# A nanobody interface with a lactose/cellobiose transporter subunit

The starting design was a 126-residue nanobody (VHH) set against the helices of PTS lactose/cellobiose transporter subunit IIA from Lentilactobacillus. All structures and outcomes here were computed, and none was tested experimentally. Residues are numbered sequentially along each chain, not by an antibody convention.

Target sequence: MDEEQITQVSMMMLTKSGNAKRELNQALDELSGDVIDGEQVIIHIQRAHELIIEAHKLQNTVIKNEPNVNYSMLLTHAQDTLMNVETIEFITKKLAKIEIHD

Starting nanobody: QVQLQESGGGLVQAGGSLRLSCAASGGNSVFGLMAWFRQAPGKAREFAAGILRVGGRTDYEDSVKGRFTISRDNAKNTMYLQMNSLKPEDTAVYYCAAALLLEGDDMNPEEQYEYWGKGTQVTVSS

Backbone model:
Amino acid sequence: MDEEQITQVSMMMLTKSGNAKRELNQALDELSGDVIDGEQVIIHIQRAHELIIEAHKLQNTVIKNEPNVNYSMLLTHAQDTLMNVETIEFITKKLAKIEIHD
Amino acid sequence: QVQLQESGGGLVQAGGSLRLSCAASGGNSVFGLMAWFRQAPGKAREFAAGILRVGGRTDYEDSVKGRFTISRDNAKNTMYLQMNSLKPEDTAVYYCAAALLLEGDDMNPEEQYEYWGKGTQVTVSS
């Protein structure tokens, strides 16, 4: 995988991670309100989850096919961003279970 | 409290069709993940099919792929399993299961499902 391809994958990872973060923020906004719409919370979290899965598939194409991939600051930033969004997803899911009790 | 109620089971000849229904009622009945599990006589309970609320992604156990179709009607809080081309090995108790949210990316693990129906018997005769 050449440098141009690594840059393209990194940009796609950042886009999907950013969109997932926006969905998680909307879920958290709903969870922080006085009246919680559980359906909206589930919708936002599931959309974020699918975007995170897509970003991981992109990351795997770089890691699995290039064991000695050259250093890229953009790829490193994209990987860090994805890990941060995963942490946000984990916390958001825990809060959702607490607040949307059957 | 949340309750899941299966219906539509019964006796059918091989090659026939059945449609299972799972109605959710009580409490907060909004579920991000619903699935059908089945337990054949003398076997462990196994995943058959699952469906997500958002996007409608489905997954199937290999032995039912192409013959079974899972669907859900969110307005009626009901999940369906259309079973076509039934075989004697499909004979099992079929359980409806639900979870608030998908854990990870795999629908198969039973431990993520928080609510379970009592099961409905499906018997496929030769």
């Amino acid at each position: 995988m050449d440098e141009e391809q690594i840059t393209q994958v990194s940009m796609m990872m950042l886009t999907k991670s950013g969109n997932a973060k926006r969905e998680l923020n909307q879920a958290l906004d709903e969870l922080s309100g006085d009246v919680i719409d559980g359906e909206q919370v589930i919708i936002h979290i599931q959309r974020a989850h699918e975007l995170i899965i897509e970003a991981h598939k992109l990351q795997n194409t770089v890691i699995k096919n290039e064991p000695n991939v050259n250093y890229s600051m953009l790829l490193t930033h994209a990987q860090d961003t994805l890990m941060n969004v995963e942490t946000i997803e984990f916390i958001t899911k825990k809060l959702a279970k607490i607040e949307i009790h059957d | 409290q949340v309750q899941l109620q299966e219906s539509g089971g019964g006796l059918v000849q091989a090659g026939g069709s059945l449609r299972l229904s799972c109605a959710a009622s009580g409490g907060n009945s909004v579920f991000g993940l619903m699935a059908w599990f089945r337990q054949a006589p003398g076997k462990a309970r196994e995943f058959a099919a699952g469906i997500l609320r958002v996007g409608g992604r489905t997954d199937y156990e290999d032995s039912v792929k192409g013959r079974f179709t899972i669907s859900r009607d969110n307005a009626k809080n009901t999940m369906y399993l259309q079973m076509n081309s039934l075989k004697p090995e499909d004979t099992a108790v079929y359980y409806c299961a639900a979870a608030l949210l998908l854990e990870g990316d795999d629908m198969n693990p039973e431990e993520q499902y928080e609510y379970w129906g009592k099961g409905t018997q499906v018997t496929v005769s030769s």

In CDR1, V30 rested on target E39 and I42. In CDR2, V54 lay against target I43 and Q46, while R53 and R57 formed salt bridges with target E39 and E50, respectively. In CDR3, L100 touched target I42, K97 and I100, and L101 touched target I42, I45 and K93. The backbones of L102 and G104 hydrogen-bonded to target K93 and H49, respectively; E103 paired with target K97, and D105 lay on target I53.

## CDR1 and CDR2 contacts

Round 1 swapped binder N to V at position 28, which left the score essentially unchanged. Both side chains only grazed target I100, suggesting that a nonpolar group had little to cover from this edge of CDR1. The starting design was retained.

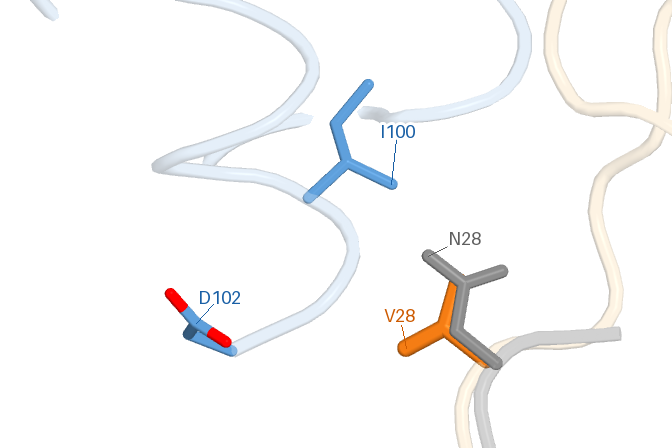
N to V at position 28 near target I100 and D102, with the old side chain gray, the new one orange and target residues blue. Each close-up shows one of several predicted models, with close polar atoms joined by dashes; the text follows the consensus of the predictions, so the two can differ.

Round 2 combined N to D at position 28, G to R at 32, L to W at 52 and R to Y at 53. The result was far inferior by the score and could not be placed reliably on the target. Bulkier residues at 32 and 52 may have crowded the approach to target Q46, but without a dependable structure the cause remained open.

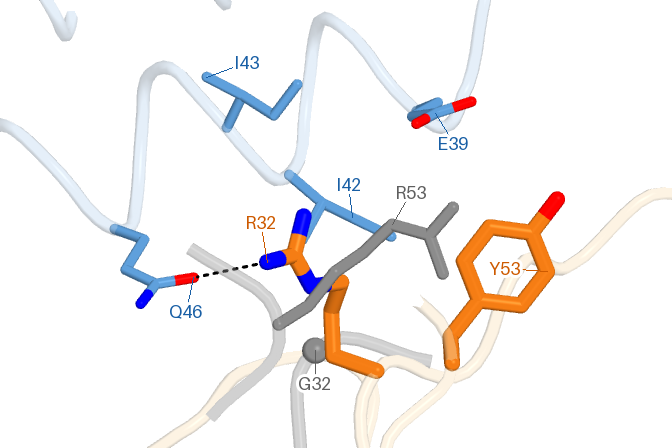
G to R at position 32 and R to Y at 53, with target E39, I42, I43 and Q46.

In round 3, L to I at position 52 scored about level with the starting design, which stayed in place. Either isomer merely brushed target Q46 and E50, so moving the branch point apparently mattered little.

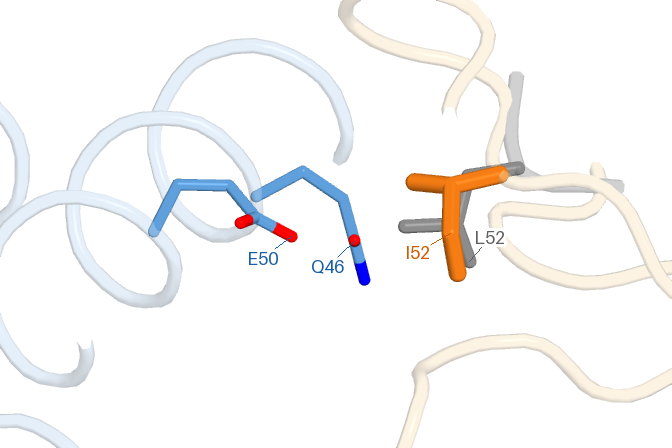
L to I at position 52 beside target Q46 and E50.

## CDR3 against target K93 and K97

Round 4 paired G to A at position 32 with L to F at 101; the design was superior by the score and became the best so far. Binder F101 kept the leucine's contacts with target I42, I45 and K93 and also reached A96 and K97. An aromatic ring plausibly suited this patch of nonpolar residues and lysine carbon chains. Binder A32, like the glycine, hardly met target I42 or Q46, although its contribution was not tested separately.

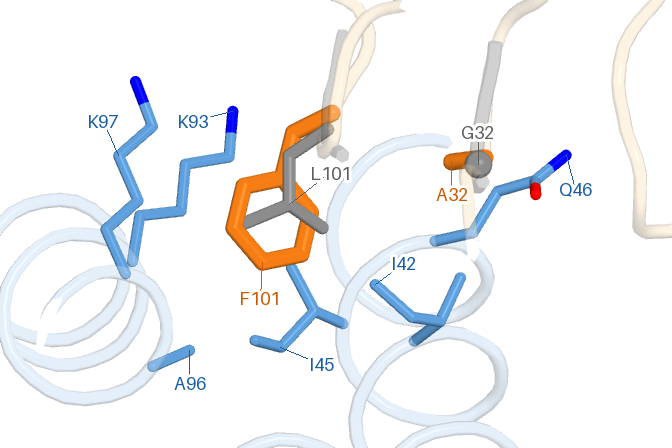
L to F at position 101 and G to A at 32, with target I42, I45, Q46, K93, A96 and K97.

Round 5, E to Y at position 103, gave a superior design and was carried forward. By this stage the glutamate had lost its salt bridge and only skimmed target H49 and K97. The tyrosine lay against target K93, so a loosely engaged charge gave way to ring packing, a likely source of the gain. Binder A32 also settled onto target Q46.

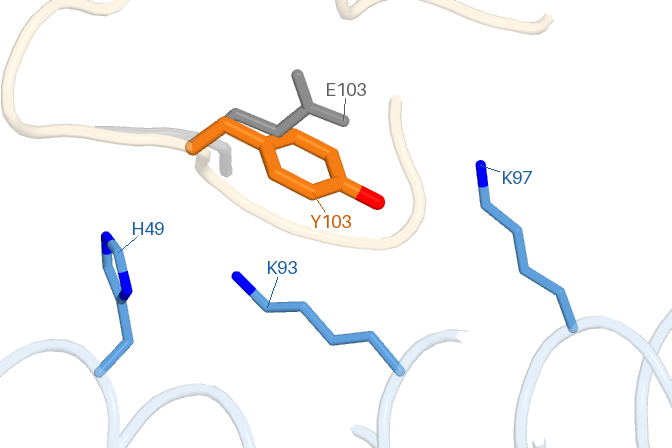
E to Y at position 103 near target H49, K93 and K97.

## CDR2 and its neighbors around target I42

In round 6, R to L at position 53 and R to S at 57 together proved superior by the score, and both were kept. The salt bridges to target E39 and E50 disappeared. Binder L53 leaned on target I42, S57 made no lasting contact, and binder L102 gained packing against target Q46. Exposed salt bridges often contribute little because water competes for both charges, which may explain why nonpolar contact could replace them.

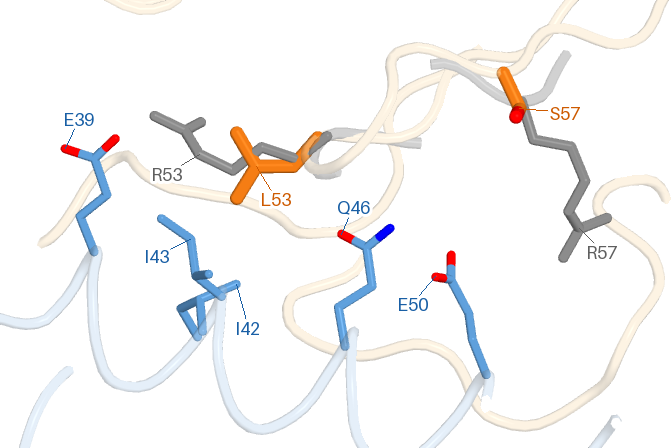
R to L at position 53 and R to S at 57, with target E39, I42, I43, Q46 and E50.

Round 7 introduced L to V at position 53 and E to D at 114, and was far inferior to the best design so far. Binder D114 preserved the glutamate's salt bridge with target K97, but the shorter V53 no longer reached target I42. Binder V54 and L102 also lost their contacts with target Q46, hinting at a wider loosening.

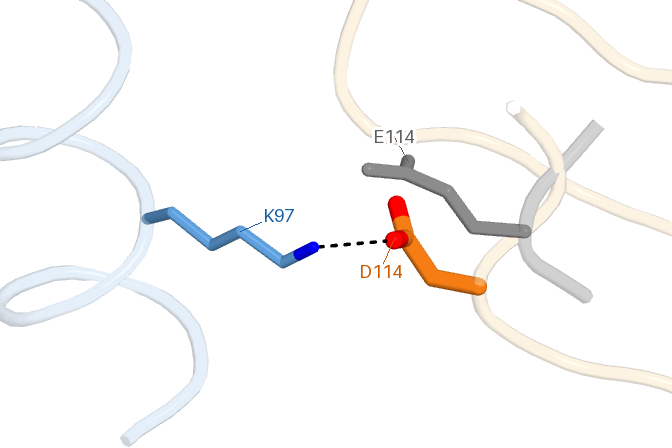
E to D at position 114 beside target K97.

Round 8 joined F to L at position 31 with L to V at 53, again giving a far inferior score. Binder residue 31 remained marginal to the interface, while V53 missed target I42 and binder L102 came off target Q46. The repeated pattern implicated the valine, though it was never tried alone.

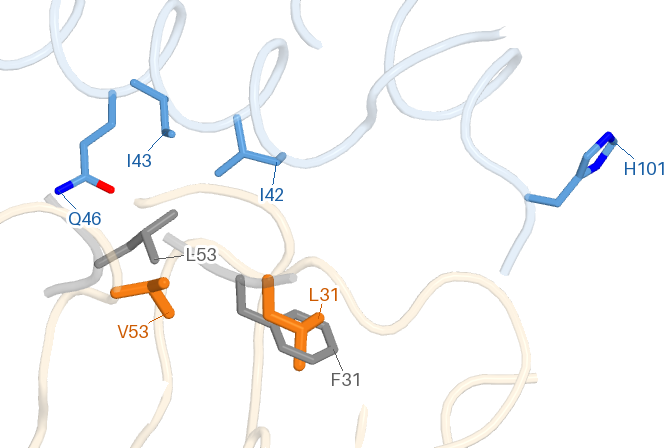
L to V at position 53 and F to L at 31, with target I42, I43, Q46 and H101.

For round 9, L to Q at position 52 and L to V at 100 yielded a far inferior design. Binder Q52 stayed as peripheral as the leucine. Binder V100 still touched target I42 but lost K97 and H101, suggesting that this position needed a longer side chain.

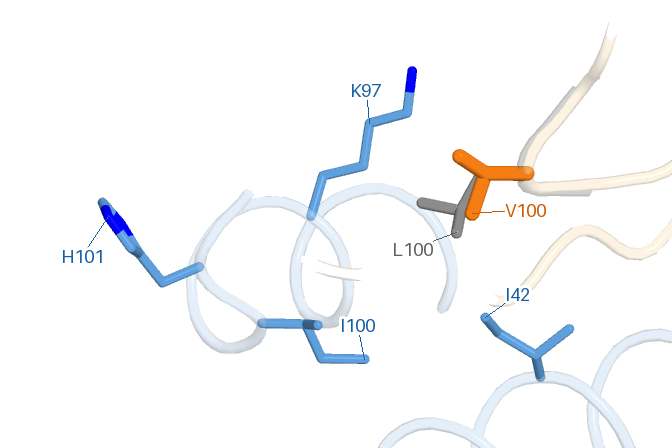
L to V at position 100 among target I42, K97, I100 and H101.

## The rim beside the target's C terminus

Round 10 made the swaps V to A at position 30, A to L at 32, Y to E at 103 and N to W at 108. By the score, it was far inferior. Binder A30 left target E39 and I42 for G38 and H101, and L32 met target I42; neither E103 nor W108 engaged the target steadily. Binder V54 lost its hydrogen bond to target Q46, and L102 its packing on target Q46 and H49. New contacts at the rim apparently did not compensate for losses at the center.

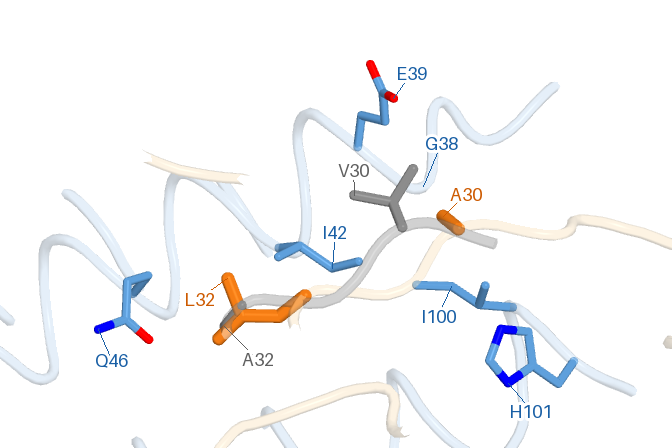
V to A at position 30 and A to L at 32, with target G38, E39, I42, Q46, I100 and H101.

Round 11 tested V to A at position 30, L to I at 52, L to I at 102 and Y to H at 115, an inferior combination by the score. Binder I52 and I102 reproduced the leucines' contacts, and H115 gained a hydrogen bond to target D102. Binder A30 kept target E39 but lost I42, a possible cause that the combined swaps left unresolved.

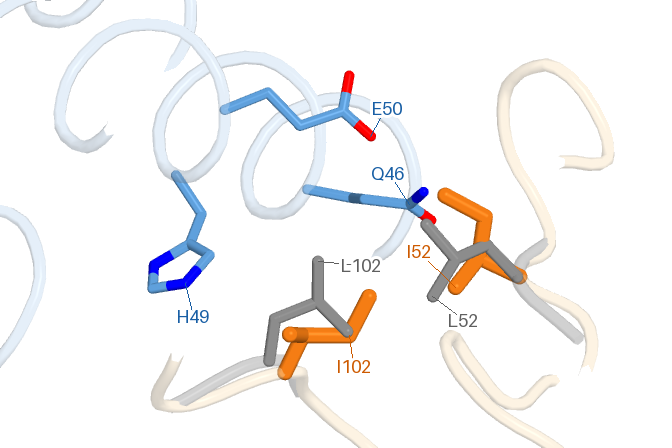
L to I at positions 102 and 52, with target Q46, H49 and E50.

Round 12 brought N to T at position 28, L to Y at 100, E to S at 111 and E to D at 114. This set was superior and became the best design so far. Binder T28 rested on target I100 and formed a main-chain hydrogen bond with target H101. Binder Y100 covered target I42 and K97 and exchanged target H101 for I100, a largely nonpolar surface suited to a ring. Binder S111 stayed clear of the target, and D114 kept the bridge to target K97. No swap could be credited individually, but the acceptance of D114 here strengthened the suspicion of V53 in round 7.

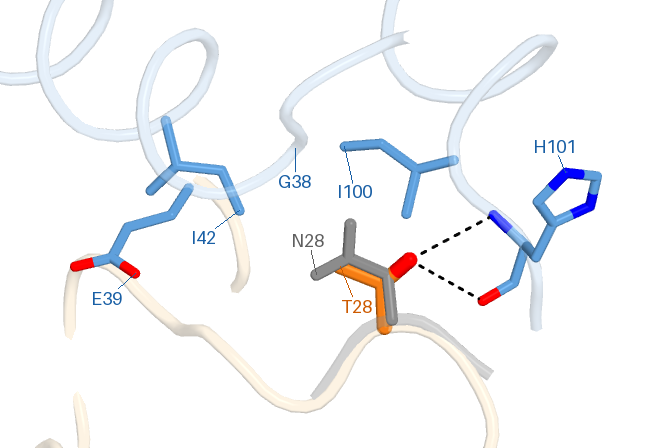
N to T at position 28 near target G38, E39, I42, I100 and H101.

## The central CDR3 segment

In round 13, the score for L to S at position 102 was inferior. The serine retained the backbone hydrogen bond to target K93 and added hydrogen bonds to target Q46, but gave up the leucine's packing on Q46 and H49. Although these target residues are polar, covering them seemed to be worth more than the new bonds.

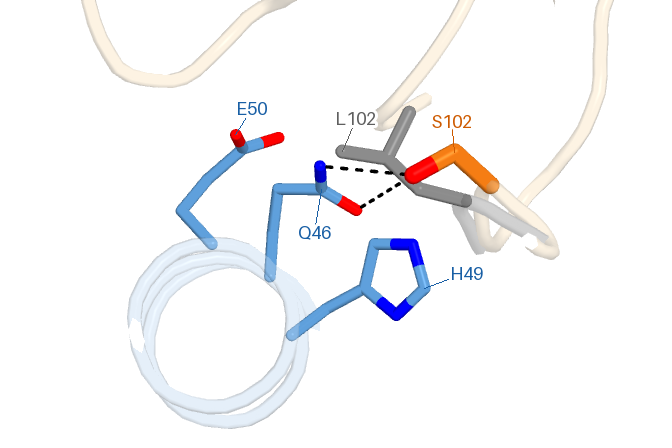
L to S at position 102 beside target Q46, H49 and E50.

Round 14 combined F to W at position 31, L to Y at 52, F to P at 101 and D to G at 114. It was far inferior, and no trustworthy binding arrangement emerged. The swaps removed both the ring that had covered target I45, K93, A96 and K97 and the charge paired with K97. Proline may also have distorted CDR3.

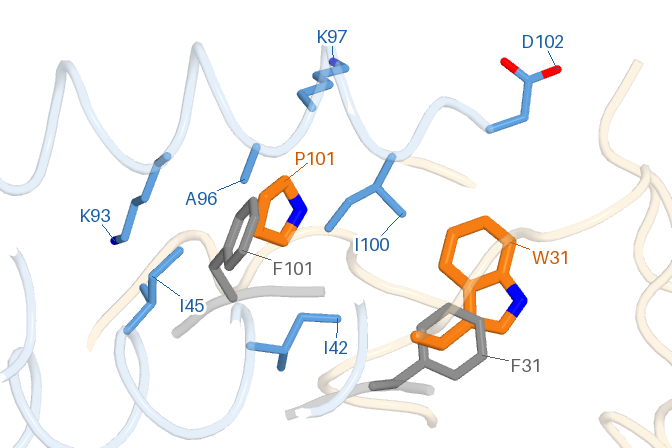
F to P at position 101 and F to W at 31, with target I42, I45, K93, A96, K97, I100 and D102.

With Y to N at position 100 and D to Q at 114, round 15 was far inferior by the score. The small, polar binder N100 scarcely reached target I42 and K97, and neutral Q114 could not form the salt bridge. Both packing and charge pairing at target K97 were thus lost together.

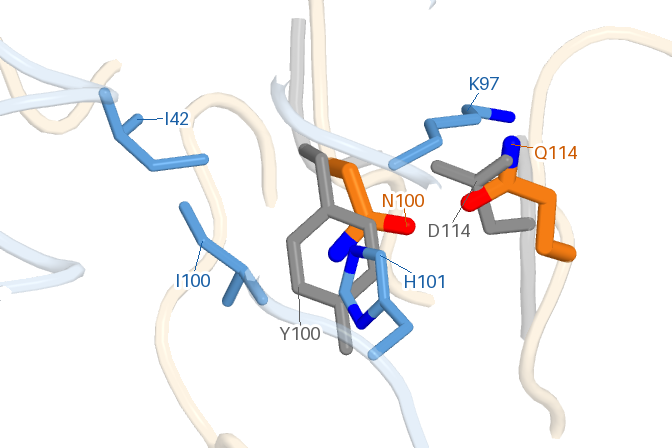
Y to N at position 100 and D to Q at 114, with target I42, K97, I100 and H101.

Round 16 swapped Y to K at position 100, Y to A at 103, D to S at 105 and Y to I at 115, and the score was far inferior. Binder K100 kept target I42 and formed a salt bridge with target D102, but left target K97 and I100. Binder A103 and I115 lost the tyrosines' contacts with target K93 and D102, respectively, and S105 only grazed target I53. The new charge pair apparently could not offset so much lost packing.

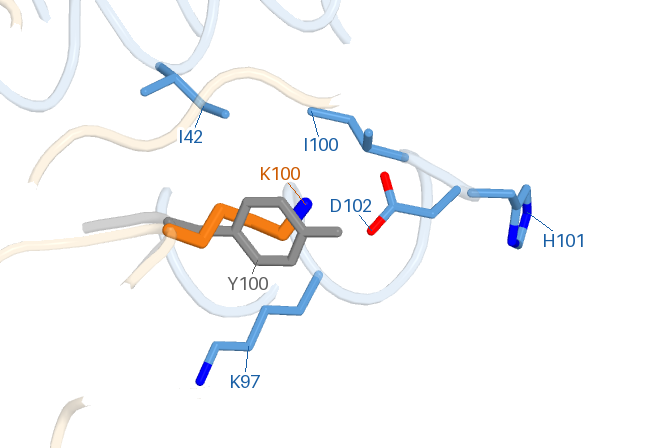
Y to K at position 100 among target I42, K97, I100, H101 and D102.

Round 17, L to D at position 52 with Y to L at 100, ranked far inferior to the best design so far. Binder D52 placed a negative charge near target E50, and binder L102 stopped packing on target Q46 and H49. Binder L100 resumed the contacts it had made in earlier leading designs, making charge repulsion the likelier explanation.

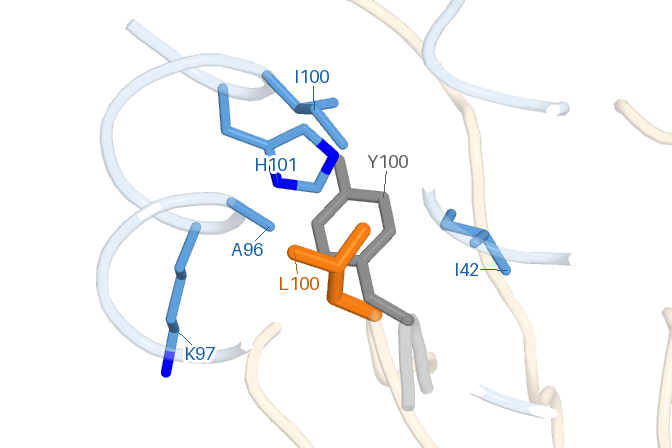
Y to L at position 100 with target I42, A96, K97, I100 and H101.

In round 18, F to S at position 101 and L to F at 102 produced a far inferior design whose placement was uncertain. Serine was probably too small and polar for the patch around target I45 and A96, and the new ring may have fitted poorly against target Q46 and H49.

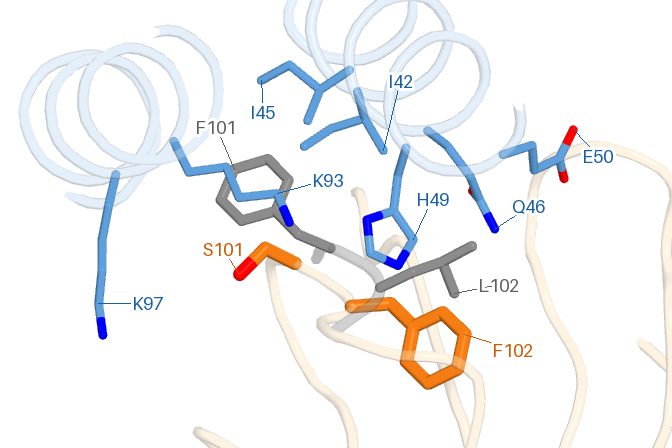
F to S at position 101 and L to F at 102, with target I42, I45, Q46, H49, E50, K93 and K97.

## The assembled interface

The round 12 design was the best overall, far superior to the start by the score and with a confidently predicted interface. It carried the swaps from rounds 4, 5, 6 and 12.

Final nanobody: QVQLQESGGGLVQAGGSLRLSCAASGGTSVFALMAWFRQAPGKAREFAAGILLVGGSTDYEDSVKGRFTISRDNAKNTMYLQMNSLKPEDTAVYYCAAAYFLYGDDMNPESQYDYWGKGTQVTVSS

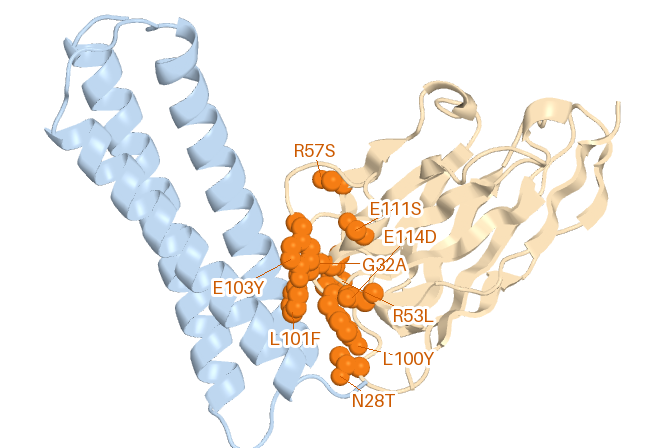
The final complex, with the target pale blue, the binder pale orange and side chains that differ from the start as orange spheres.

The predictions favored broad packing by CDR3: an aromatic residue at binder position 100 over target I42, K97 and I100; phenylalanine at 101 over target I45, K93, A96 and K97; leucine at 102 against target Q46 and H49; and tyrosine at 103 along target K93. Binder V30 and V54 extended the packing across target E39, I42, I43 and Q46. Backbone hydrogen bonds from binder positions 28, 54, 102 and 104 and an acidic residue at 114, paired with target K97, completed the main contacts. The starting salt bridges to target E39 and E50 were dispensable.

The predictions disfavored serine at binder position 102. With less certainty, because the swaps came in groups, they also argued against small or polar residues at 100 and 101, shortening the side chains at 30 and 53, removing the charge at 114, and placing an acid at 52 beside target E50.